# Side-chain swaps in an antibody against CWC22

The target is the MI domain of pre-mRNA-splicing factor CWC22 from Debaryomyces hansenii: NYQKTVYLTVMSSMSSDEAVHKLIKLNFKKSNEEKYKNNEILVDMIIKCCSQEKTYSKYYGVIGEKLCSMNKSWHTIFIDTFKKYYSTIHQFETNSLRNIGKFFGHLFASDKLAIERSWNVIR

The starting antibody Fv, numbered sequentially along each chain, is: VH: QVQLVQSGAEVKKPGASVKVSCKASGYDFIKYLMNWVRQAPRQGLEWMGMIIIHNGETRYAQKFKDRVTMTRDTSTSTVYMELSSLRSEDTAVYYCARQPLRPQGFALDYWGQGTLVTVSS VL: DIVMTQTPLSLSVTPGQPASISCRSSESLEGSDYPIRLYWYLHKPGQPPQLLIYLVSNRASGVPDRFSGSGSGTDFTLKISRVEAEDVGVYYCMQATKYPFTFGGGTKVEIK

In silico complex, binder last:
């Protein structure tokens, strides 16, 4: 299914550029509505792959950075996903939480993702 | 428990083709890639290409691009490498080698026993 | 293609003594978003090659701790702290930074 295809694409690519190229092509001919829904799943899968690593790999952050740079819809999806993960933070094991935190930390530090109001609330 | 078992030795004439098989067991076949590497007499190891088992996507070294075809059969957990227009310099032992997913990178972690292909007139 | 150059071509080592094998790449193997993809394999007589070290310095499963790898940029080293009879074979480095994957020419290790 789509989730498995995203997983294998992320895990078999030689570089973040290759991964992003292949991931974008998965939905090339889809409608805008279907594309958006699939991209929500795609972002969730990237973070899931990242969270399952022993330690954080910036491979994942660079993928996120490149996607966020492409257009506003990706930015919106990443922000919504951040809020979702934050609201369920108590459900994650320590290692997963560390990797997820580093992933979003990478994106915020790169200036490709901004969530000023939500970030102020978290502090 | 990971095993890669290759087909037996072959003797071929120049201009012929050879198809070497590599049967995988002991792991989830579709979650890996398979590489082919050969070693000619008195020479080192030479990477020929790879196949992504899940979707069949291949990448070949430029040297072999027009002569090599790699395929897989997920129902039998078997990978095939076919080399056409054989020349005497293609005499070599041909190995299949498994490649795990990230984060281990692109290591060739388990190798088949090798298949000797001899090309002689 | 990235050319991998190994030295020496052969080593004759007294059992229990250290051995060191050098591998140099024609261009840097450093990457901005991935670890250095440099690997070592041992090809023992009568056996297929086996993975020894992955990602420069990590020992593969079952590999004794007398084997260690190090390096960065273009220069990489495999060390065997105390060579044993079972370590005889040809050692190869491999890069997987770019296709095609390329191997060093090999270093034959023998016991005196």
């Amino acid at each position: 299914n789509y989730q498995k295809t995203v997983y294998l694409t992320v895990m078999s690519s030689m570089s973040s550029d290759e991964a992003v190229h292949k991931l974008i092509k998965l939905n090339f001919k889809k409608s805008n509505e279907e594309k958006y829904k699939n991209n929500e799943i795609l972002v969730d899968m990237i973070i899931k792959c990242c969270s399952q690593e022993k330690t954080y790999s910036k491979y994942y952050g660079v993928i996120g950075e490149k996607l966020c740079s492409m257009n506003k819809s990706w930015h919106t999806i990443f922000i919504d996903t951040f809020k979702k993960y934050y609201s369920t933070i108590h459900q994650f094991e320590t290692n997963s939480l560390r990797n997820i935190g580093k992933f979003f930390g990478h994106l915020f530090a790169s200036d490709k993702l901004a969530i000023e109001r939500s970030w102020n609330v978290i502090r | 428990q990971v095993q890669l078992v290759q087909s037996g030795a072959e003797v071929k004439k120049p201009g012929a083709s050879v198809k070497v098989s590599c049967k995988a067991s002991g792991y989830d076949f579709i979650k890996y890639l398979m590489n082919w590497v050969r070693q000619a007499p008195r020479q080192g190891l030479e990477w020929m290409g790879m196949i992504i088992i899940h979707n069949g996507e291949t990448r070949y070294a430029q040297k072999f691009k027009d002569r090599v075809t790699m395929t897989r059969d997920t129902s039998t957990s078997t990978v095939y490498m076919e080399l056409s227009s054989l020349r005497s310099e293609d005499t070599a032992v041909y190995y299949c080698a498994r490649q795990p997913l990230r984060p281990q990178g692109f290591a060739l972690d388990y190798w088949g026993q090798g298949t000797l292909v001899t090309v002689s007139s | 293609d990235i050319v991998m150059t190994q030295t020496p071509l052969s080593l004759s080592v007294t059992p229990g003594q250290p051995a060191s094998i050098s591998c140099r790449s024609s261009e840097s193997l450093e990457g901005s978003d991935y670890p250095i993809r440099l690997y070592w394999y041992l090809h023992k007589p009568g056996q297929p090659p086996q993975l020894l070290i992955y990602l420069v310095s990590n020992r593969a499963s079952g590999v004794p701790d007398r084997f260690s790898g190090s390096g960065s940029g273009t220069d990489f080293t495999l060390k065997i702290s105390r060579v044993e009879a079972e370590d005889v074979g040809v050692y190869y480095c491999m890069q997987a930074t770019k296709y095609p994957f390329t191997f060093g020419g090999g270093t034959k290790v023998e016991i005196k």

Every structure here, and every call on whether a swap helps, hurts or leaves binding alone, is computed rather than measured.

## 1. Light S32E

Light S32, in CDR-L1, hydrogen-bonds through its backbone to target K58. What verdict would you give light S32E?

Neutral; predicted binding is flat, and the starting design stays. Glutamate keeps the backbone bond but forms no salt bridge with the lysine. A bond made by the main chain probably gains little from a new charge on the side chain.

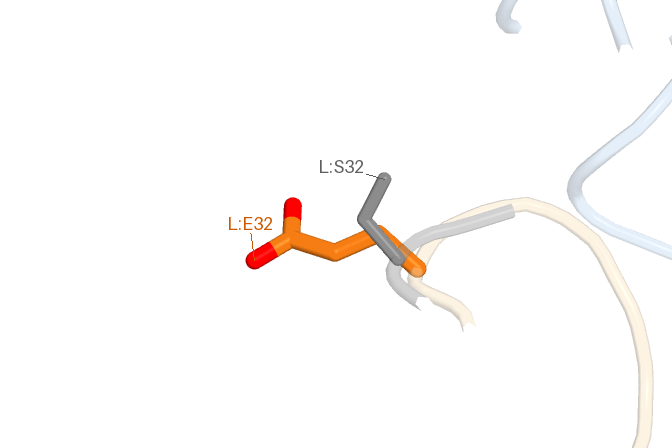
Light S32E, with the old side chain gray and the new one orange; target residues, blue in other close-ups, are too distant to be drawn. The close-ups each come from a single predicted structure, whose polar contacts are dashed; the text counts only contacts that most of the models share.

## 2. Light S32W

If tryptophan replaced the same serine, with its backbone bond to target K58, would the complex be more or less stable?

Probably less stable, by the prediction, so serine stays. The backbone bond survives and the ring rests against target V62. The contacts do not explain a loss, though so bulky a residue may be awkward for this loop.

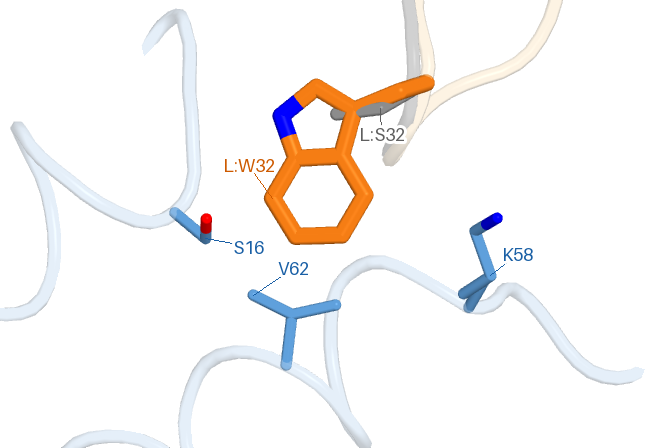
Light S32W with target S16, K58 and V62.

## 3. Light F101L

Light F101, in CDR-L3, lies against target M14. Following light F101L, how does the mutant compare with the best design so far?

It is predicted to bind comparably and is not kept. Leucine only grazes the methionine, while heavy F106 picks up target S12. Several binder residues surround target M14, which may cushion the loss of one ring.

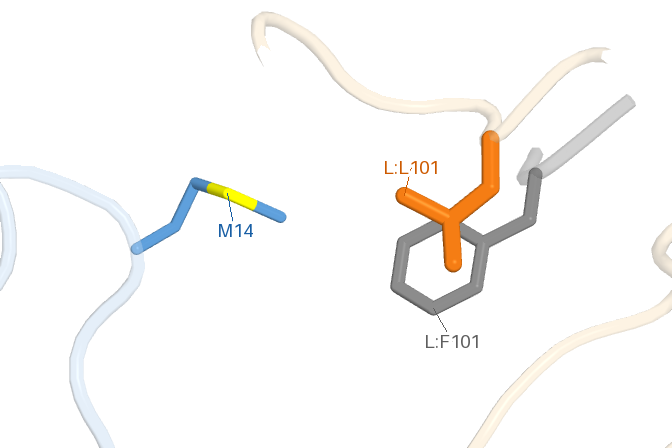
Light F101L with target M14.

## 4. Heavy L101F

Heavy L101, in CDR-H3, sits on Y7 and M11 of a target helix. Should heavy L101F be avoided?

Not necessarily; it is computed to be neutral, though it is not carried forward. Phenylalanine keeps both contacts and adds target L8 and S12. Meanwhile heavy R102 leaves target M11 and Y59 for a salt bridge with target E53, and heavy E57 loses its bridge to target K22. The gains and losses may cancel.

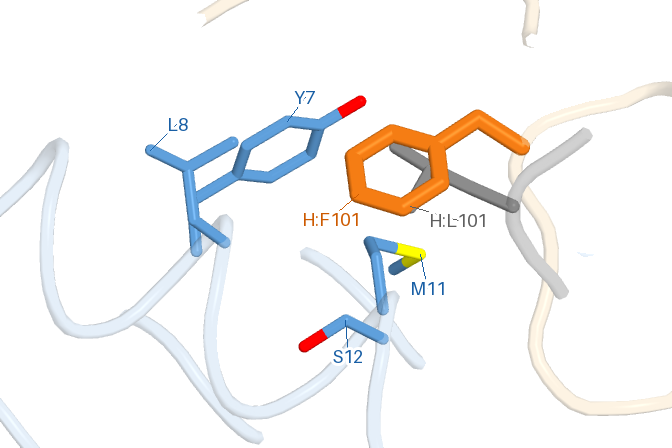
Heavy L101F with target Y7, L8, M11 and S12.

## 5. Heavy L33S

Heavy L33, in CDR-H1, just brushes target S12. How would you judge a swap to the smaller, polar serine?

Neutral; modelled binding holds steady, and leucine stays. Serine makes no lasting contact with the target, which suggests that the leucine's light touch contributes little.

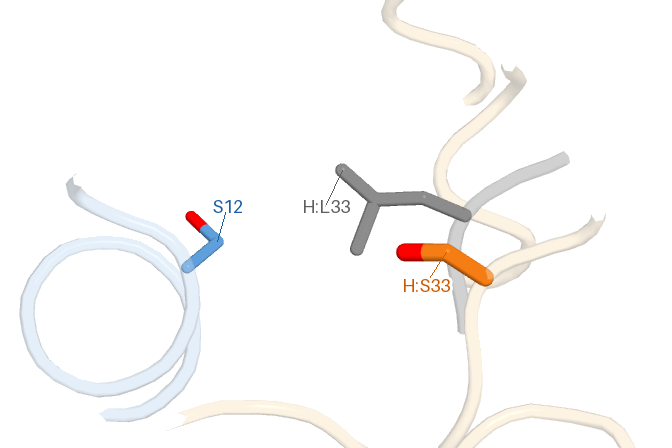
Heavy L33S with target S12.

## 6. Heavy F106N

Heavy F106, in CDR-H3, presses its ring against target M14. With heavy F106N in the binder, would the complex gain or lose stability?

It is predicted to be about equally stable, and the swap is left out. Asparagine hardly reaches the methionine, but heavy R102 gains a salt bridge to target E53 and a hydrogen bond to target S57. Either the ring is dispensable or these bonds make up for it.

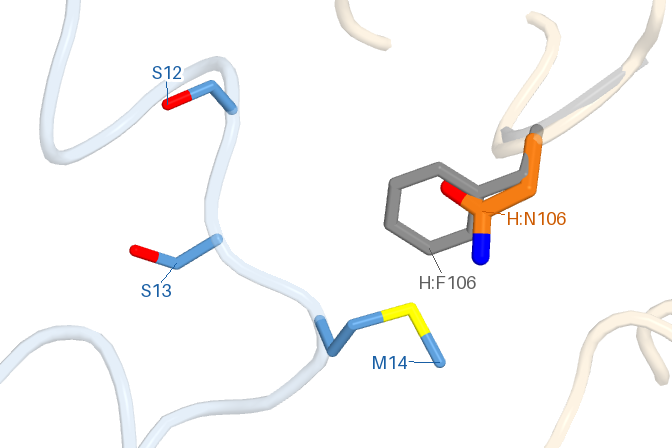
Heavy F106N with target S12, S13 and M14.

## 7. Heavy F106R

Heavy F106R puts arginine in place of that same ring on target M14. How does this mutant measure up to the best design so far?

It is predicted to bind far worse and is dropped. Arginine still lies against the methionine, but heavy R102 comes away from target M11 and Y59, and the bridge from heavy E57 to target K22 is lost. The neutral heavy L101F mutant loses those contacts too, so they are unlikely to be the whole cause. Since asparagine is tolerated here, the likelier problem is a long, charged side chain giving up water to sit on a nonpolar patch.

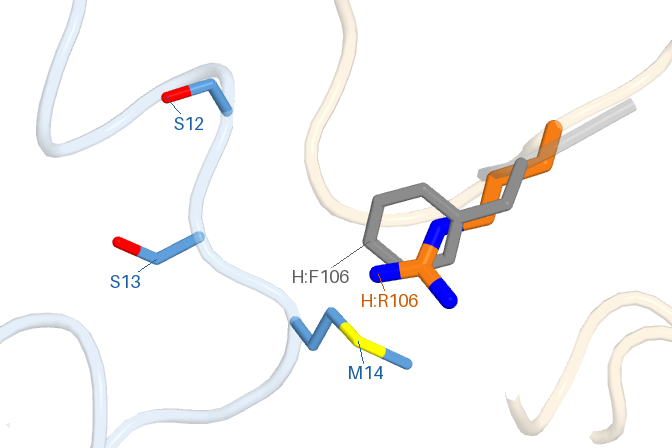
Heavy F106R with target S12, S13 and M14.

## 8. Heavy R59H

Heavy R59, in CDR-H2, has only a glancing contact with target E18. Is heavy R59H a swap to avoid?

Not necessarily; predicted binding is about the same, and arginine remains. Histidine finds no steady partner on the target. The arginine and glutamate carry opposite charges, but their loose pairing seems to be worth little.

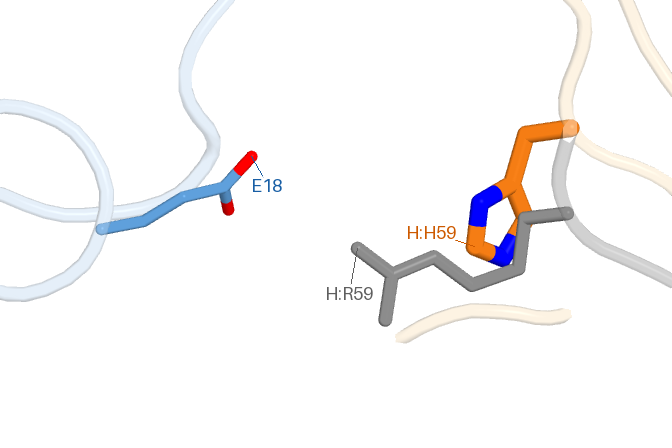
Heavy R59H with target E18.

## 9. Light Y99F

Light Y99, in CDR-L3, is another ring resting on target M14. What is your verdict on light Y99F, which removes its hydroxyl?

Neutral; computed binding is level, so tyrosine stays. Phenylalanine meets the methionine as well, suggesting that the ring is enough for this contact.

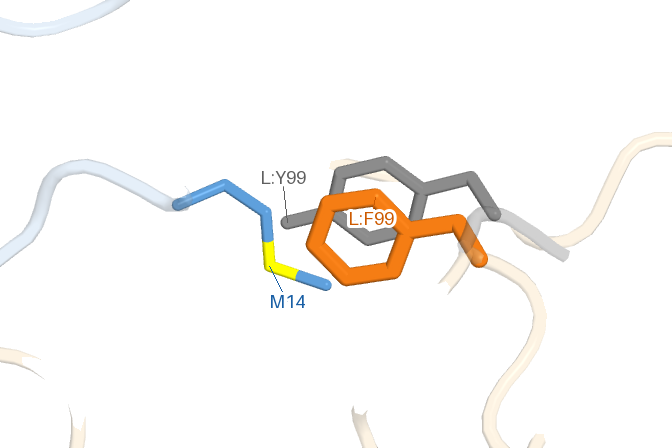
Light Y99F with target M14.

## 10. Heavy K31M

Heavy K31, in CDR-H1, skims target L8. Would heavy K31M make the complex more or less stable?

Predicted stability hardly moves, and the swap is not kept. Methionine settles against target K4, Y7 and L8, while heavy R102 loses target Y59 and light D33 loses target V62. Heavy E57 also ends up near the like-charged target E18. These shifts may offset the added packing.

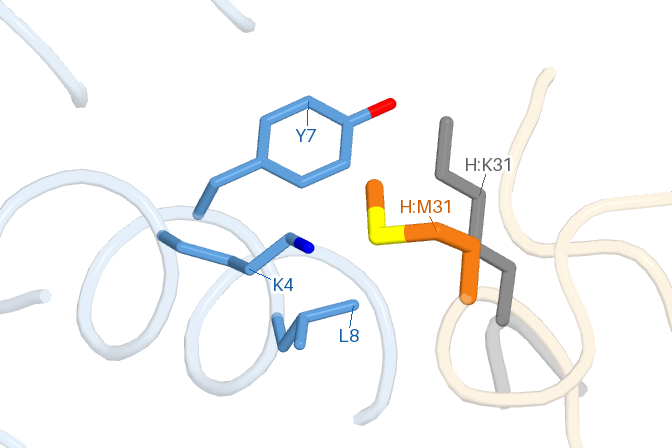
Heavy K31M with target K4, Y7 and L8.

## 11. Heavy E57K

Heavy E57, in CDR-H2, forms a salt bridge with target K22. After heavy E57K, how does the binder compare with the best design so far?

It is predicted to bind worse, so glutamate stays. The new lysine holds no steady target contact, and light S32 loses its bond to target K58. Reversing the charge plausibly turns attraction to target K22 into repulsion.

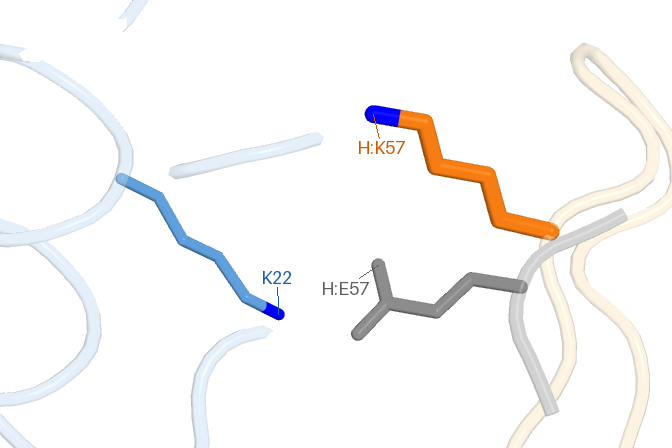
Heavy E57K with target K22.

## 12. Heavy E57D

Heavy E57D keeps the negative charge that pairs with target K22 but shortens the side chain by one carbon. Should it be avoided?

Not necessarily; the prediction is neutral, and the design stays as it is. Aspartate has no lasting contact with the target, so the bridge goes here too, at no clear cost. This suggests that lysine's penalty comes more from its positive charge than from the missing bridge.

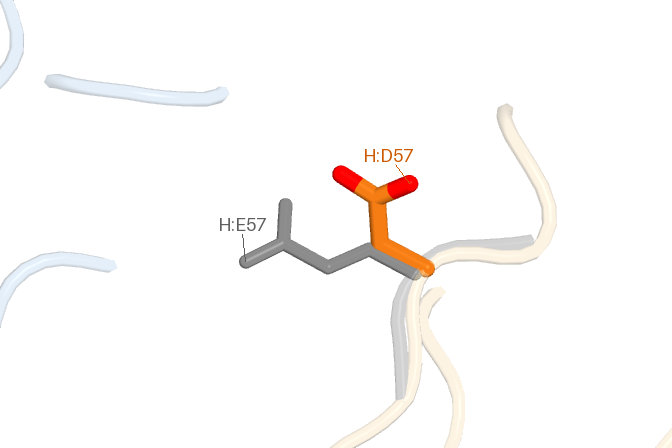
Heavy E57D, with the old binder laid onto the new pose and no target residue near enough to draw.

## 13. Heavy L101G

Heavy L101 covers target Y7 and M11. What verdict would you give heavy L101G?

Unfavourable; predicted binding goes down, and leucine is retained. Glycine scarcely meets target M11 and loses target Y7, and the bridge from heavy E57 to target K22 also goes. As leucine and phenylalanine both serve, this position probably needs hydrophobic bulk against the helix. Glycine may also make CDR-H3 floppier.

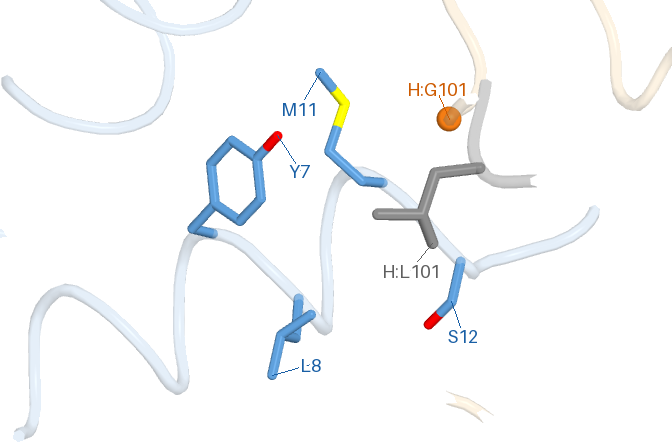
Heavy L101G with target Y7, L8, M11 and S12.

## 14. Heavy H54F

Heavy H54, in CDR-H2, leans on target L8. If heavy H54F went into the binder, would the complex be more or less stable?

Slightly more stable, as modelled, and this mutant becomes the best design so far. Phenylalanine rests on the same leucine, where a nonpolar ring is likely a better match than polar histidine. Heavy R102 gains a hydrogen bond to the backbone of target S13, but that bond also appears in neutral and weaker mutants.

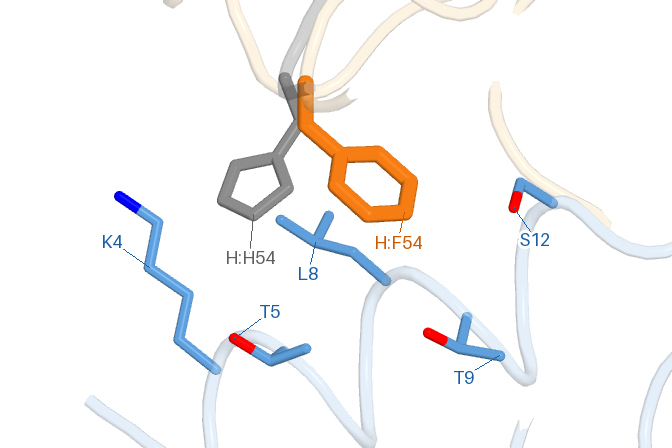
Heavy H54F with target K4, T5, L8, T9 and S12.

## 15. Light A96I

Light A96, in CDR-L3, is only just in touch with target M14. With light A96I added to heavy H54F, how does the mutant compare with the best design so far?

It is predicted to bind better, and the swap is carried forward. Isoleucine itself still only grazes the methionine. Light R37 gains packing against target M14, while heavy R59 loses a salt bridge to target E18. The larger hydrophobic side chain may firm up the pocket around the methionine, although its direct contacts do not explain the gain.

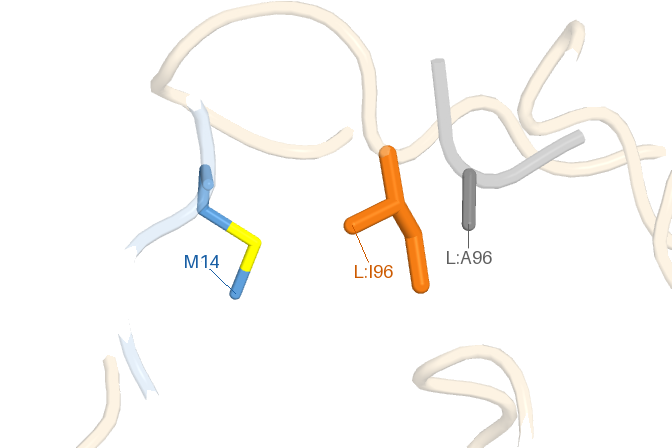
Light A96I with target M14.

## 16. Light R37W

Light R37, in CDR-L1, lies along target M14 and hydrogen-bonds to its backbone. In the design carrying heavy H54F + light A96I, should light R37W be avoided?

No, it slightly boosts predicted binding and is kept. Tryptophan preserves both interactions, and its ring offers a hydrogen-bond donor without a charge, which probably suits the methionine better. Elsewhere heavy F106 reaches target S13, light Y34 meets target S15, and light Y99 hydrogen-bonds to target E18. Heavy E57 loses its bridge to target K22, and light D33 its contact with target K58.

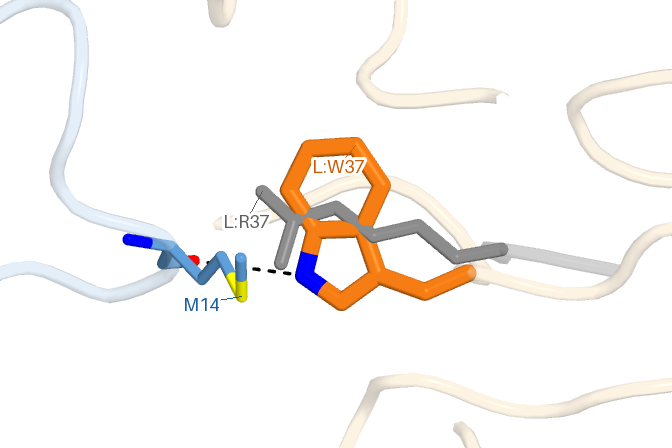
Light R37W with target M14.

## What the target wants

The best design overall is heavy H54F + light A96I + light R37W. It is predicted to bind far better than the start, with a confidently modelled interface.

Its sequence is: VH: QVQLVQSGAEVKKPGASVKVSCKASGYDFIKYLMNWVRQAPRQGLEWMGMIIIFNGETRYAQKFKDRVTMTRDTSTSTVYMELSSLRSEDTAVYYCARQPLRPQGFALDYWGQGTLVTVSS VL: DIVMTQTPLSLSVTPGQPASISCRSSESLEGSDYPIWLYWYLHKPGQPPQLLIYLVSNRASGVPDRFSGSGSGTDFTLKISRVEAEDVGVYYCMQITKYPFTFGGGTKVEIK

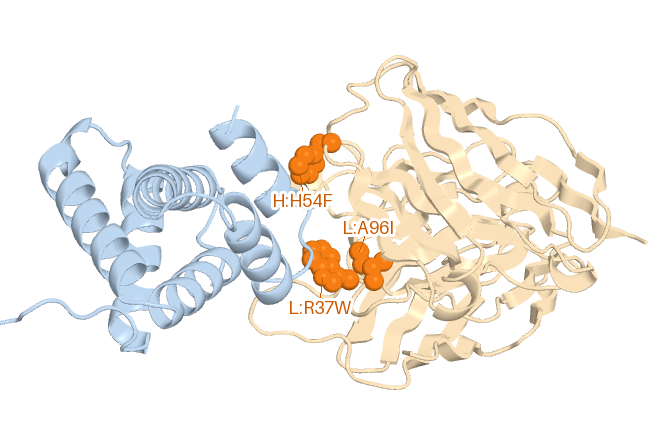
The whole final complex, with the target pale blue, the binder pale orange, and heavy H54F + light A96I + light R37W as orange spheres.

The predictions favour a largely nonpolar pocket around target M14, formed in the final design by light W37, I96 and F101 with heavy F106. They prefer isoleucine to alanine at light 96 and, slightly, an uncharged ring that can still hydrogen-bond at light 37. In the starting design, leucine at light 101 or asparagine at heavy 106 is tolerated.

Along the target helix bearing L8 and M11, they favour a nonpolar ring at heavy 54 and a sizeable hydrophobic side chain at heavy 101. Heavy R102 and P103 also cover target M11. Hydrogen bonds run from heavy R102 to the backbone of target M11, S13 and M14, and from light D33 to target S16, but no alternatives to these three binder residues are tested.

The predictions argue against arginine at heavy 106 above all, then lysine at heavy 57, glycine at heavy 101 and probably tryptophan at light 32. The salt bridge to target K22 appears dispensable, and extra contacts alone do not ensure a gain. What they favour is a better hydrophobic fit at target L8 and M14, with the hydrogen bonds to the target's backbone preserved.